Target, small ribosomal subunit protein bS20 of Mycoplasmopsis synoviae: MANIKSKIKNISRIETARVKNAAIKSRVKKAIRKAREAILENSPKAQELVNKAHHEIGKAVSKGVMHLNKGARKSSRLDLFYNKTKTQ

Starting binder, a 113-residue nanobody: QVQLQESGGGLVQPGGSLRLSCAASGTLSRNSYMGWYRQAPGKERELVASIPSSGTALYAESVEGRFTISRDNVKNTLYLQMNSLKPEDTAMYYCRDGFGGSWGQGTQVTVSS

Backbone model:
């Protein structure tokens, strides 16, 4: 009885974590896409959306959903992409 | 929580070199990366170089081959070696934690003959 209840509870916690991690990854992907679109359109919101993308990447790294090196590359490449519209 | 202090700026002739330092007052997060940014008069801040706590540095195209970023995790210090300086490198240089951390106060680099 207690063994079965504990196993069911552990399965639910694993599935909840999988869903949360996928949501975090999805938020990062969406934030980067929105920032890149705003950059290409020369939107006055580009800086705000770039800042939000960095925040979401940093959150994913902090929670262990994304490795530090991957997060650093995504953030730096977004900033380098943004540089191109500022300098030419 | 981490405070950043840039130093090493100054006036230098074209072709010259400078080495910028960024001292962190607290322990840098192992889950963080650092970068150097610059802002020329009348322009927006732009990324110059970035480096994670371990891994490969990335550079803006305009400085690649001339600038070298490095970090000393023991001393909690970030460096930018700037060689073959050009007048267009004139700017206020800032270090930053790249995941939305605070900015330092900046150090002025002026390249002028």
């Amino acid at each position: 009885m207690a063994n079965i209840k504990s196993k069911i509870k552990n399965i639910s916690r694993i599935e909840t974590a999988r869903v949360k991690n996928a949501a975090i990854k999805s938020r990062v992907k969406k934030a980067i896409r929105k920032a890149r679109e705003a950059i290409l359109e020369n939107s006055p919101k580009a800086q705000e959306l770039v800042n939000k993308a960095h925040h979401e990447i940093g959150k994913a790294v902090s929670k262990g959903v994304m490795h530090l090196n991957k997060g650093a590359r995504k953030s730096s490449r977004l900033d380098l992409f943004y540089n191109k519209t500022k300098t030419q | 929580q981490v405070q950043l202090q840039e130093s090493g700026g100054g006036l230098v002739q074209p072709g010259g070199s400078l080495r910028l330092s960024c001292a962190a007052s607290g322990t840098l997060s192992r889950n963080s990366y650092m970068g150097w940014y610059r802002q020329a008069p009348g322009k927006e801040r732009e990324l110059v170089a970035s480096i994670p706590s371990s891994g490969t540095a990335l550079y803006a195209e305009s400085v690649e081959g001339r600038f070298t970023i490095s970090r000393d995790n023991v001393k909690n210090t970030l460096y930018l070696q700037m060689n073959s300086l050009k007048p267009e490198d004139t700017a206020m240089y800032y270090c930053r934690d790249g995941f939305g951390g605070s900015w330092g106060q900046g150090t002025q680099v002026t390249v002028s003959s």

The site lay on the target's helices. In the binder, numbered sequentially, Phe99 of CDR3 rested against a largely nonpolar patch formed by target Ile57, Gly58, Val61, Leu68, Gly71 and Ala72. CDR1 and CDR2 met the target between Asn69 and Ser76, while framework residues extended the interface to target Lys86. All structures and binding effects described here were computed, and none was measured. Each trial modified the parent sequence, meaning the best design up to that point.

Trial 1 introduced Gly55→Asp/Gly98→Asn/Phe99→Leu into the binder. Phe99 had covered the nonpolar patch, while Gly55 (CDR2) and Gly98 (CDR3) had grazed target Asn69 and His54, respectively. The predicted effect on binding was strongly destabilizing. No reliable pose emerged; leucine may have been too small to replace the aromatic ring.

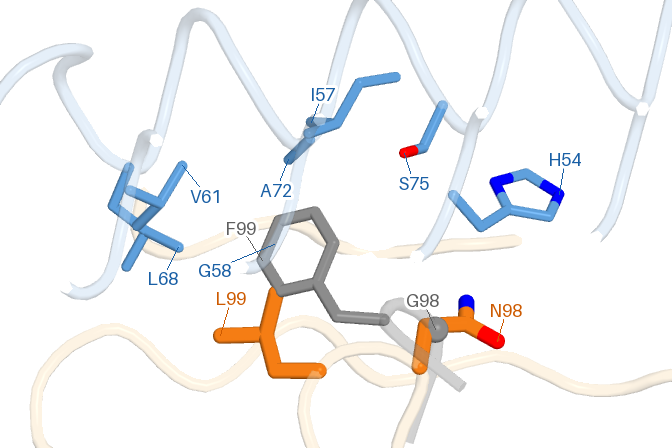
Phe99→Leu and Gly98→Asn overlaid on the parent pose near target His54, Ile57 and Val61, with old side chains gray, new ones orange and target residues blue. Dashes in these pictures mark polar contacts in a single prediction; the description keeps to bonds found in a majority of the models.

Trial 2 combined Tyr33→Phe/Tyr59→Trp/Phe99→Val. Besides the Phe99 contacts, this involved Tyr33 (CDR1), against target Ala72 and Ser75, and Tyr59 (CDR2), at the edge of target Leu80. The prediction was for greatly reduced binding. The binder could not be placed confidently, possibly because short, branched valine left the patch uncovered.

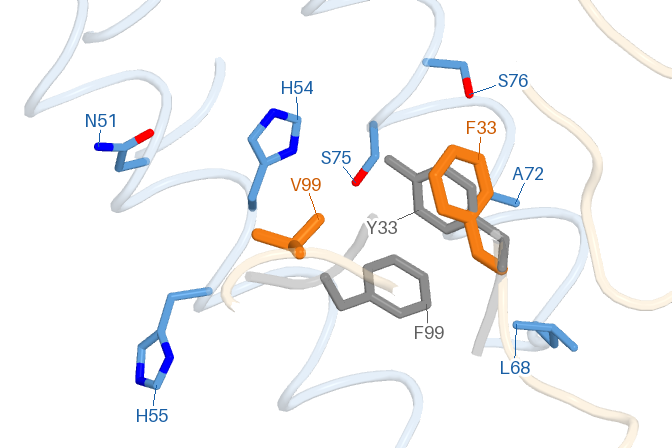
Phe99→Val and Tyr33→Phe overlaid on the parent pose near target Leu68, Ala72 and Ser75.

Trial 3 made Pro52→Asn/Leu58→Asp in CDR2, where proline had contacted target Ala72 and leucine had skimmed target Arg73, Ser76 and Arg77. Modelled binding worsened. The pose was uncertain, but losing proline may have loosened the loop.

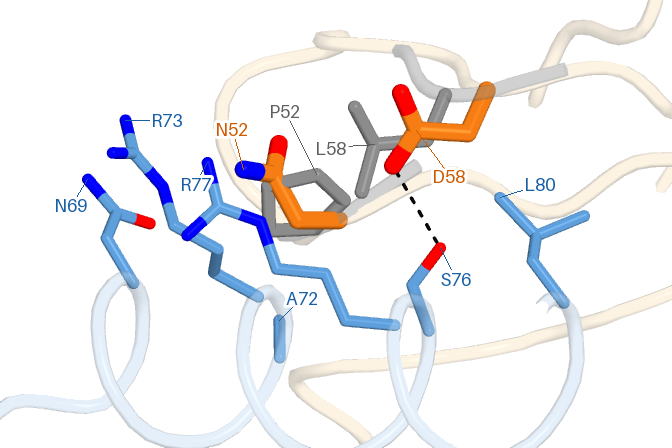
Leu58→Asp and Pro52→Asn beside target Ala72, Arg73, Ser76 and Arg77.

Trial 4 tested Leu58→Glu/Gly98→Met, replacing residues in marginal contact around target Ser76 and His54, respectively. The pair was predicted to be strongly stabilizing for binding and entered the parent sequence. Glu58 settled against target Ser76, while Met98 only brushed target His54 and Asp79. Binder Tyr33 gained a hydrogen bond to the target Ala72 backbone, and Pro52 replaced Phe99 against target Leu68, although hydrogen bonds to target Ser76 and Asn69 were lost. Glutamate plausibly suited the arginine-flanked surface, but neither substitution was isolated.

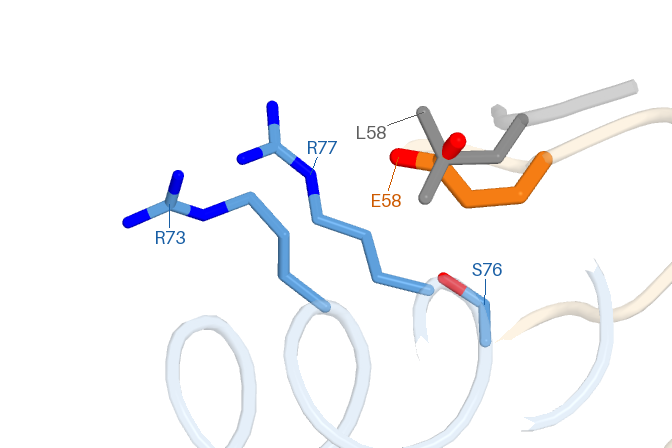
Leu58→Glu beside target Arg73, Ser76 and Arg77.

Trial 5 introduced Asn31→Pro/Pro52→Val/Ser53→Ala. Asn31 (CDR1) had lain against target Val61, Pro52 against target Leu68 and Ala72, and Ser53 (CDR2) just within reach of that leucine. The computed call was sharply reduced binding. Pro31 met target Val61, Ser62 and Leu68, but Val52 lost target Ala72 and Ala53 had no lasting contact. Adding one proline and removing another may have distorted both loops.

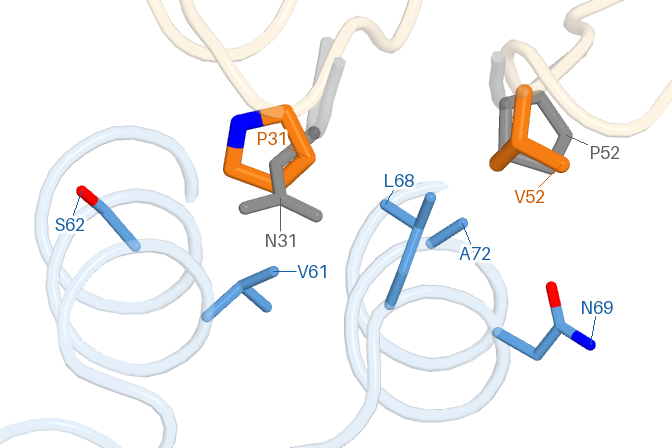
Asn31→Pro and Pro52→Val beside target Val61, Ser62, Leu68 and Ala72.

Trial 6 made Glu58→Arg/Phe99→Tyr. Glutamate had contacted target Ser76, and phenylalanine target Ile57, Gly58 and Val61. Predicted binding worsened greatly, and no dependable pose was obtained. The target's arginines may have repelled Arg58, and a tyrosine hydroxyl may have been costly to bury in the patch.

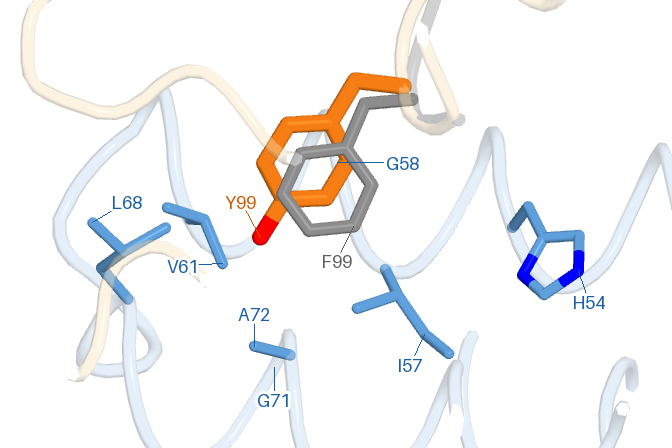
Phe99→Tyr overlaid on the parent pose near target Ile57, Gly58 and Val61.

Trial 7 tested Tyr33→Arg/Tyr59→Asn. Tyr33 had contacted target Ala72 and Ser75, hydrogen-bonding to the former's backbone, and Tyr59 had grazed target Leu80. The predicted verdict was strong destabilization of the complex. Arg33 kept only the Ala72 packing, and Asn59 remained peripheral. Binder Glu44 gained a salt bridge to target Lys86, but Asn31 and Pro52 lost their packing against target Val61 and Leu68, suggesting that polar gains did not repay the nonpolar losses.

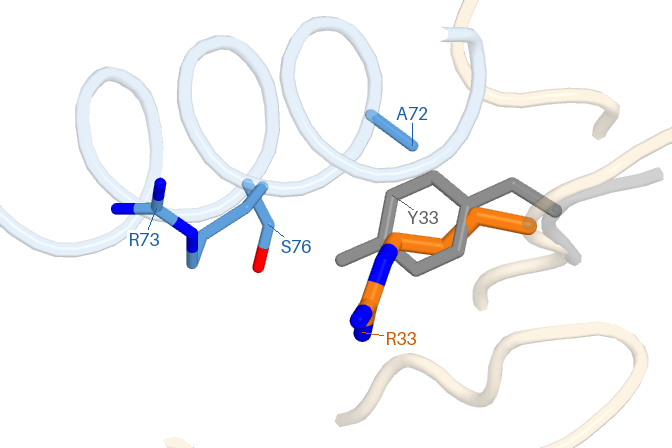
Tyr33→Arg near target Ala72, Arg73 and Ser76, with the parent overlaid on the new pose.

Trial 8 made Arg96→Leu/Phe99→Leu in CDR3, where arginine had hydrogen-bonded to target Asn51 and phenylalanine had occupied the patch. The pair was predicted to reduce binding severely. Without a trustworthy pose, the loss of the hydrogen-bond donor and of the ring both remained possible causes.

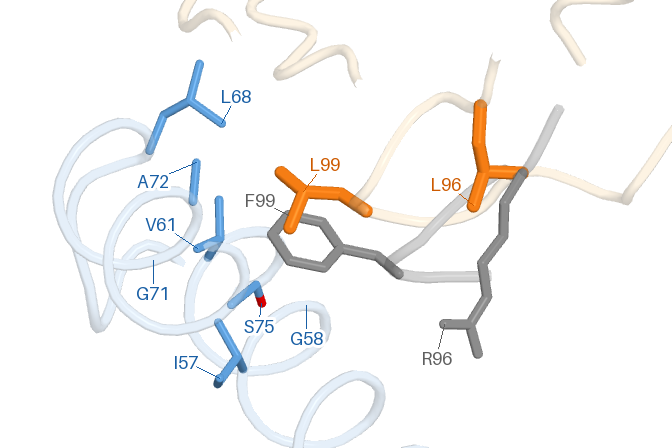
Phe99→Leu and Arg96→Leu with target Ile57, Gly58, Val61 and Ser75.

Trial 9 introduced Glu58→Tyr/Met98→Ser. Glu58 had rested on target Ser76, and Met98 had brushed target His54 and Asp79. Modelled binding improved, and the variant became the parent sequence. Tyr58 spread across target Ala72, Arg73 and Ser76, while Ser98 scarcely reached target His54. The hydrogen bond from binder Tyr33 moved to the target Ser76 backbone. Broader coverage of the helix by the new ring may have contributed.

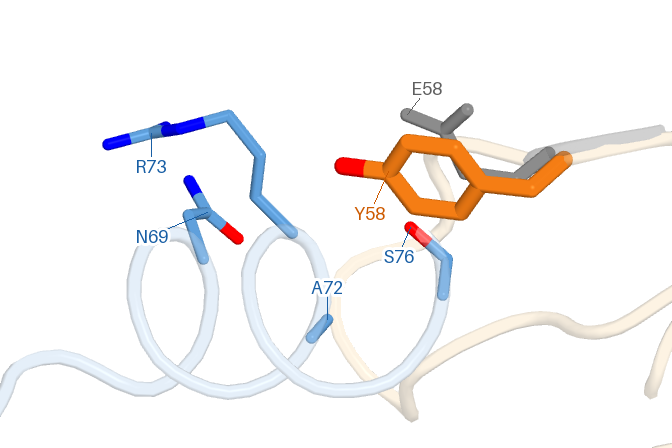
Glu58→Tyr beside target Ala72, Arg73 and Ser76.

Trial 10 combined Ser98→Tyr/Phe99→Leu, altering a slight contact with target His54 and the packing on the patch. The computed effect on binding was strongly destabilizing. The pose was unresolved; an aromatic ring one position earlier apparently could not stand in for Phe99.

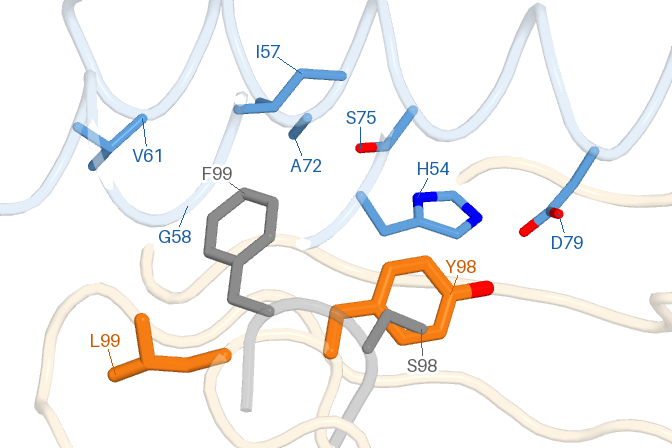
Phe99→Leu and Ser98→Tyr overlaid on the parent pose near target His54, Ile57 and Val61.

Trial 11 tested Tyr33→Thr/Ser54→Met. Tyr33 had engaged target Ala72, Ser75 and Ser76, and Ser54 (CDR2) had hydrogen-bonded to target Asn69. The prediction was for much weaker binding. The binder shifted, leaving Thr33 barely reaching target Asp79 and Met54 without a steady partner, while Arg96 lost its hydrogen bond to target Asn51. Threonine may have been too short to brace CDR1 against the helix.

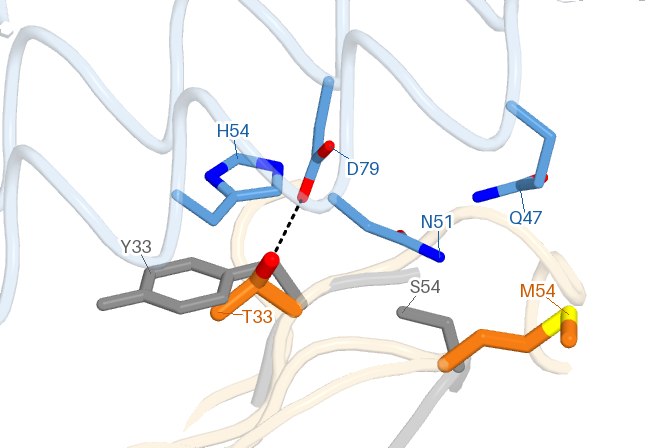
Tyr33→Thr and Ser54→Met with target Asn51, His54 and Asp79, the parent overlaid on the new pose.

Trial 12 made Tyr33→Leu/Tyr58→Glu/Ser98→Met. The tyrosines had together covered target Ala72, Arg73, Ser75 and Ser76, and serine had grazed target His54. Predicted binding improved, and all three substitutions were carried forward. Leu33 contacted target Ala72, Met98 reached target Ser75, and Glu58 lay against target Ser76 with a salt bridge to target Arg77. This sequence differed from the trial 4 variant only by Leu33, which isolated leucine as the source of the advance over that design. Its smaller, nonpolar side chain may have let its neighbours settle closer.

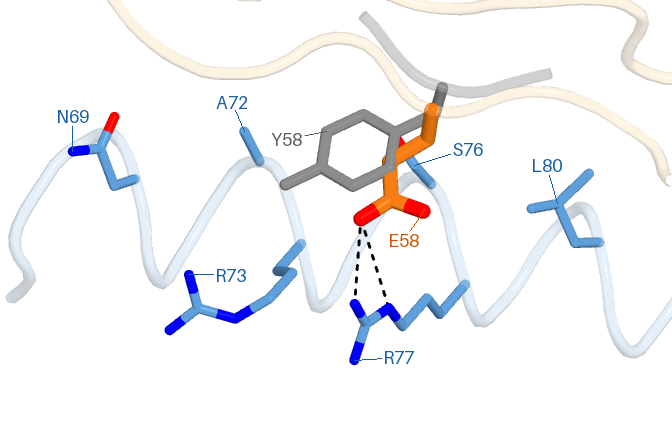
Tyr58→Glu beside target Arg73, Ser76 and Arg77.

Trial 13 introduced Ser32→Asp/Leu33→Arg/Phe99→Arg. Ser32 (CDR1) had skimmed target Leu68, Leu33 had contacted target Ala72, and Phe99 had covered the patch. The set was predicted to be highly destabilizing for binding. No credible pose remained, plausibly because three charges were directed at nonpolar surface.

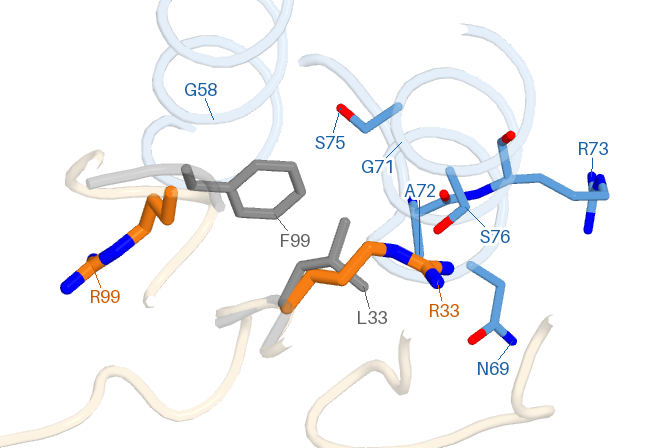
Phe99→Arg and Leu33→Arg overlaid on the parent pose near target Gly58, Gly71 and Ala72.

Trial 14 combined Ser50→Asp/Gly55→Met/Tyr59→Phe in CDR2. Ser50 had hydrogen-bonded to target Ser76, while the others had brushed target Asn69 and Leu80. The predicted call was essentially unchanged binding, and the parent sequence was retained. Asp50 kept the hydrogen bond, Met55 found no stable contact and Phe59 stayed peripheral. Added packing on target Leu68 and a hydrogen bond to target Asn69 may have offset losses that included the Glu58 salt bridge.

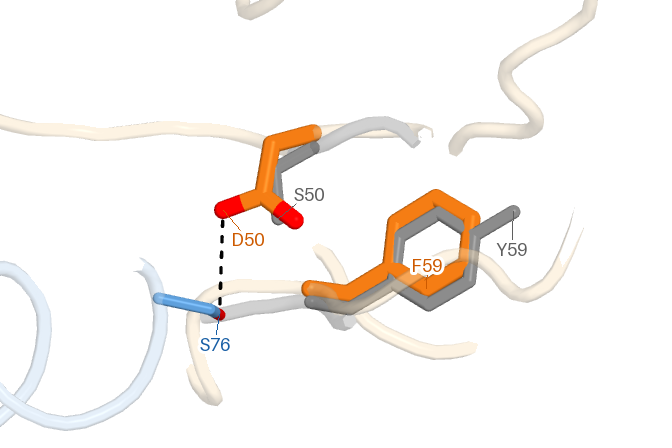
Ser50→Asp and Tyr59→Phe with target Ser76.

Trial 15 tested Ser32→Tyr/Pro52→Lys. Serine had grazed target Leu68, and proline had sat against target Leu68 and Ala72. Modelled binding worsened markedly. Tyr32 remained marginal, whereas Lys52 kept proline's contacts and added a hydrogen bond to target Asn69. However, binder Glu58 lost its packing on target Ser76, and Arg96 its salt bridge to target Asp79, suggesting a local gain at the expense of the wider fit.

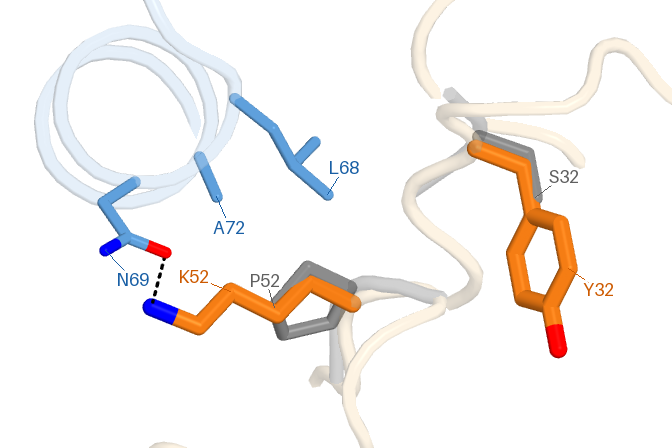
Pro52→Lys and Ser32→Tyr beside target Leu68, Asn69 and Ala72.

Trial 16 made Pro52→Met/Ser54→Gly/Glu58→Tyr. Pro52 had contacted target Leu68 and Ala72, Ser54 had skimmed target Leu68 and Asn69, and Glu58 had engaged target Ser76 and Arg77. The predicted effect on binding was destabilizing. Met52 added packing on target Asn69, Gly54 stayed marginal, and Tyr58 covered target Ala72, Arg73 and Ser76 without the salt bridge. Since Tyr58 had accompanied an improvement in trial 9, greater CDR2 flexibility was a plausible contributor.

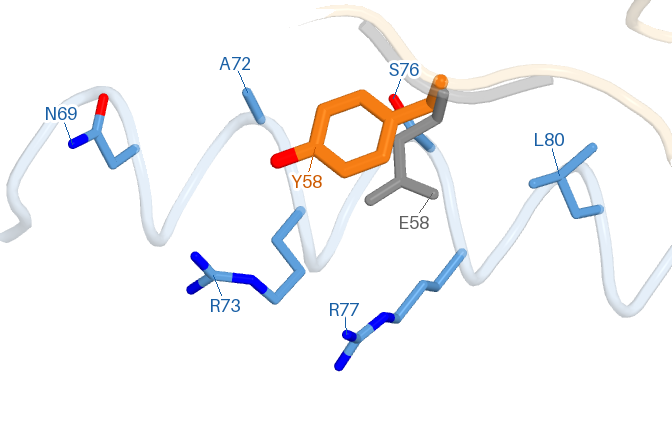
Glu58→Tyr beside target Ala72, Arg73, Ser76 and Arg77.

The best design came from trial 12 and carried Tyr33→Leu/Leu58→Glu/Gly98→Met relative to the start. It was predicted to bind far better than the starting nanobody, with a confidently modelled interface.

Final sequence: QVQLQESGGGLVQPGGSLRLSCAASGTLSRNSLMGWYRQAPGKERELVASIPSSGTAEYAESVEGRFTISRDNVKNTLYLQMNSLKPEDTAMYYCRDMFGGSWGQGTQVTVSS

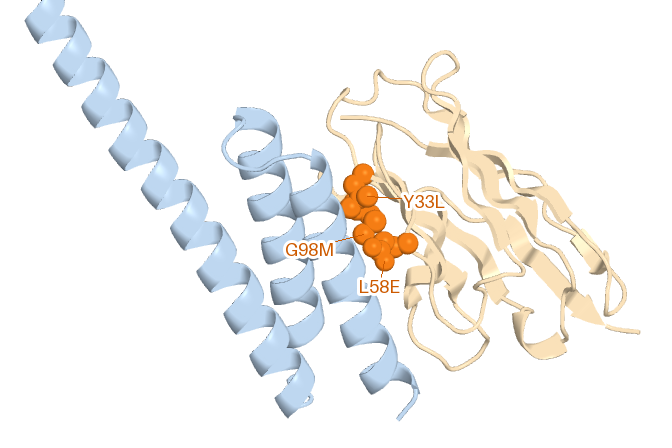
The final complex, with the target pale blue, the binder pale orange and side chains differing from the start as orange spheres.

Overall, the predictions favored a binder with phenylalanine at position 99, against target Ile57, Gly58 and Val61. Every variant with leucine, valine, tyrosine or arginine there fared far worse, although each carried other substitutions. With the same caveat, rigid Pro52 on target Leu68 and Ala72 was preferred to asparagine, valine, lysine or methionine. Position 33 favored leucine over tyrosine against target Ala72, while arginine and threonine appeared only in much poorer variants. Position 58 accommodated glutamate, able to pair with target Arg77, or tyrosine lying along the helix; the best design combined glutamate with Met98 on target Ser75.

Hydrogen bonds or salt bridges from binder Tyr37, Ser50 and Arg96 to target Asn51, Ser76 and Asp79 supported this core, as did the unvaried framework residues Glu44, Arg45 and Leu47. The predictions argued against placing charges on the nonpolar patch, adding positive charge beside the target's arginines, or trading the CDR2 proline for additional contacts.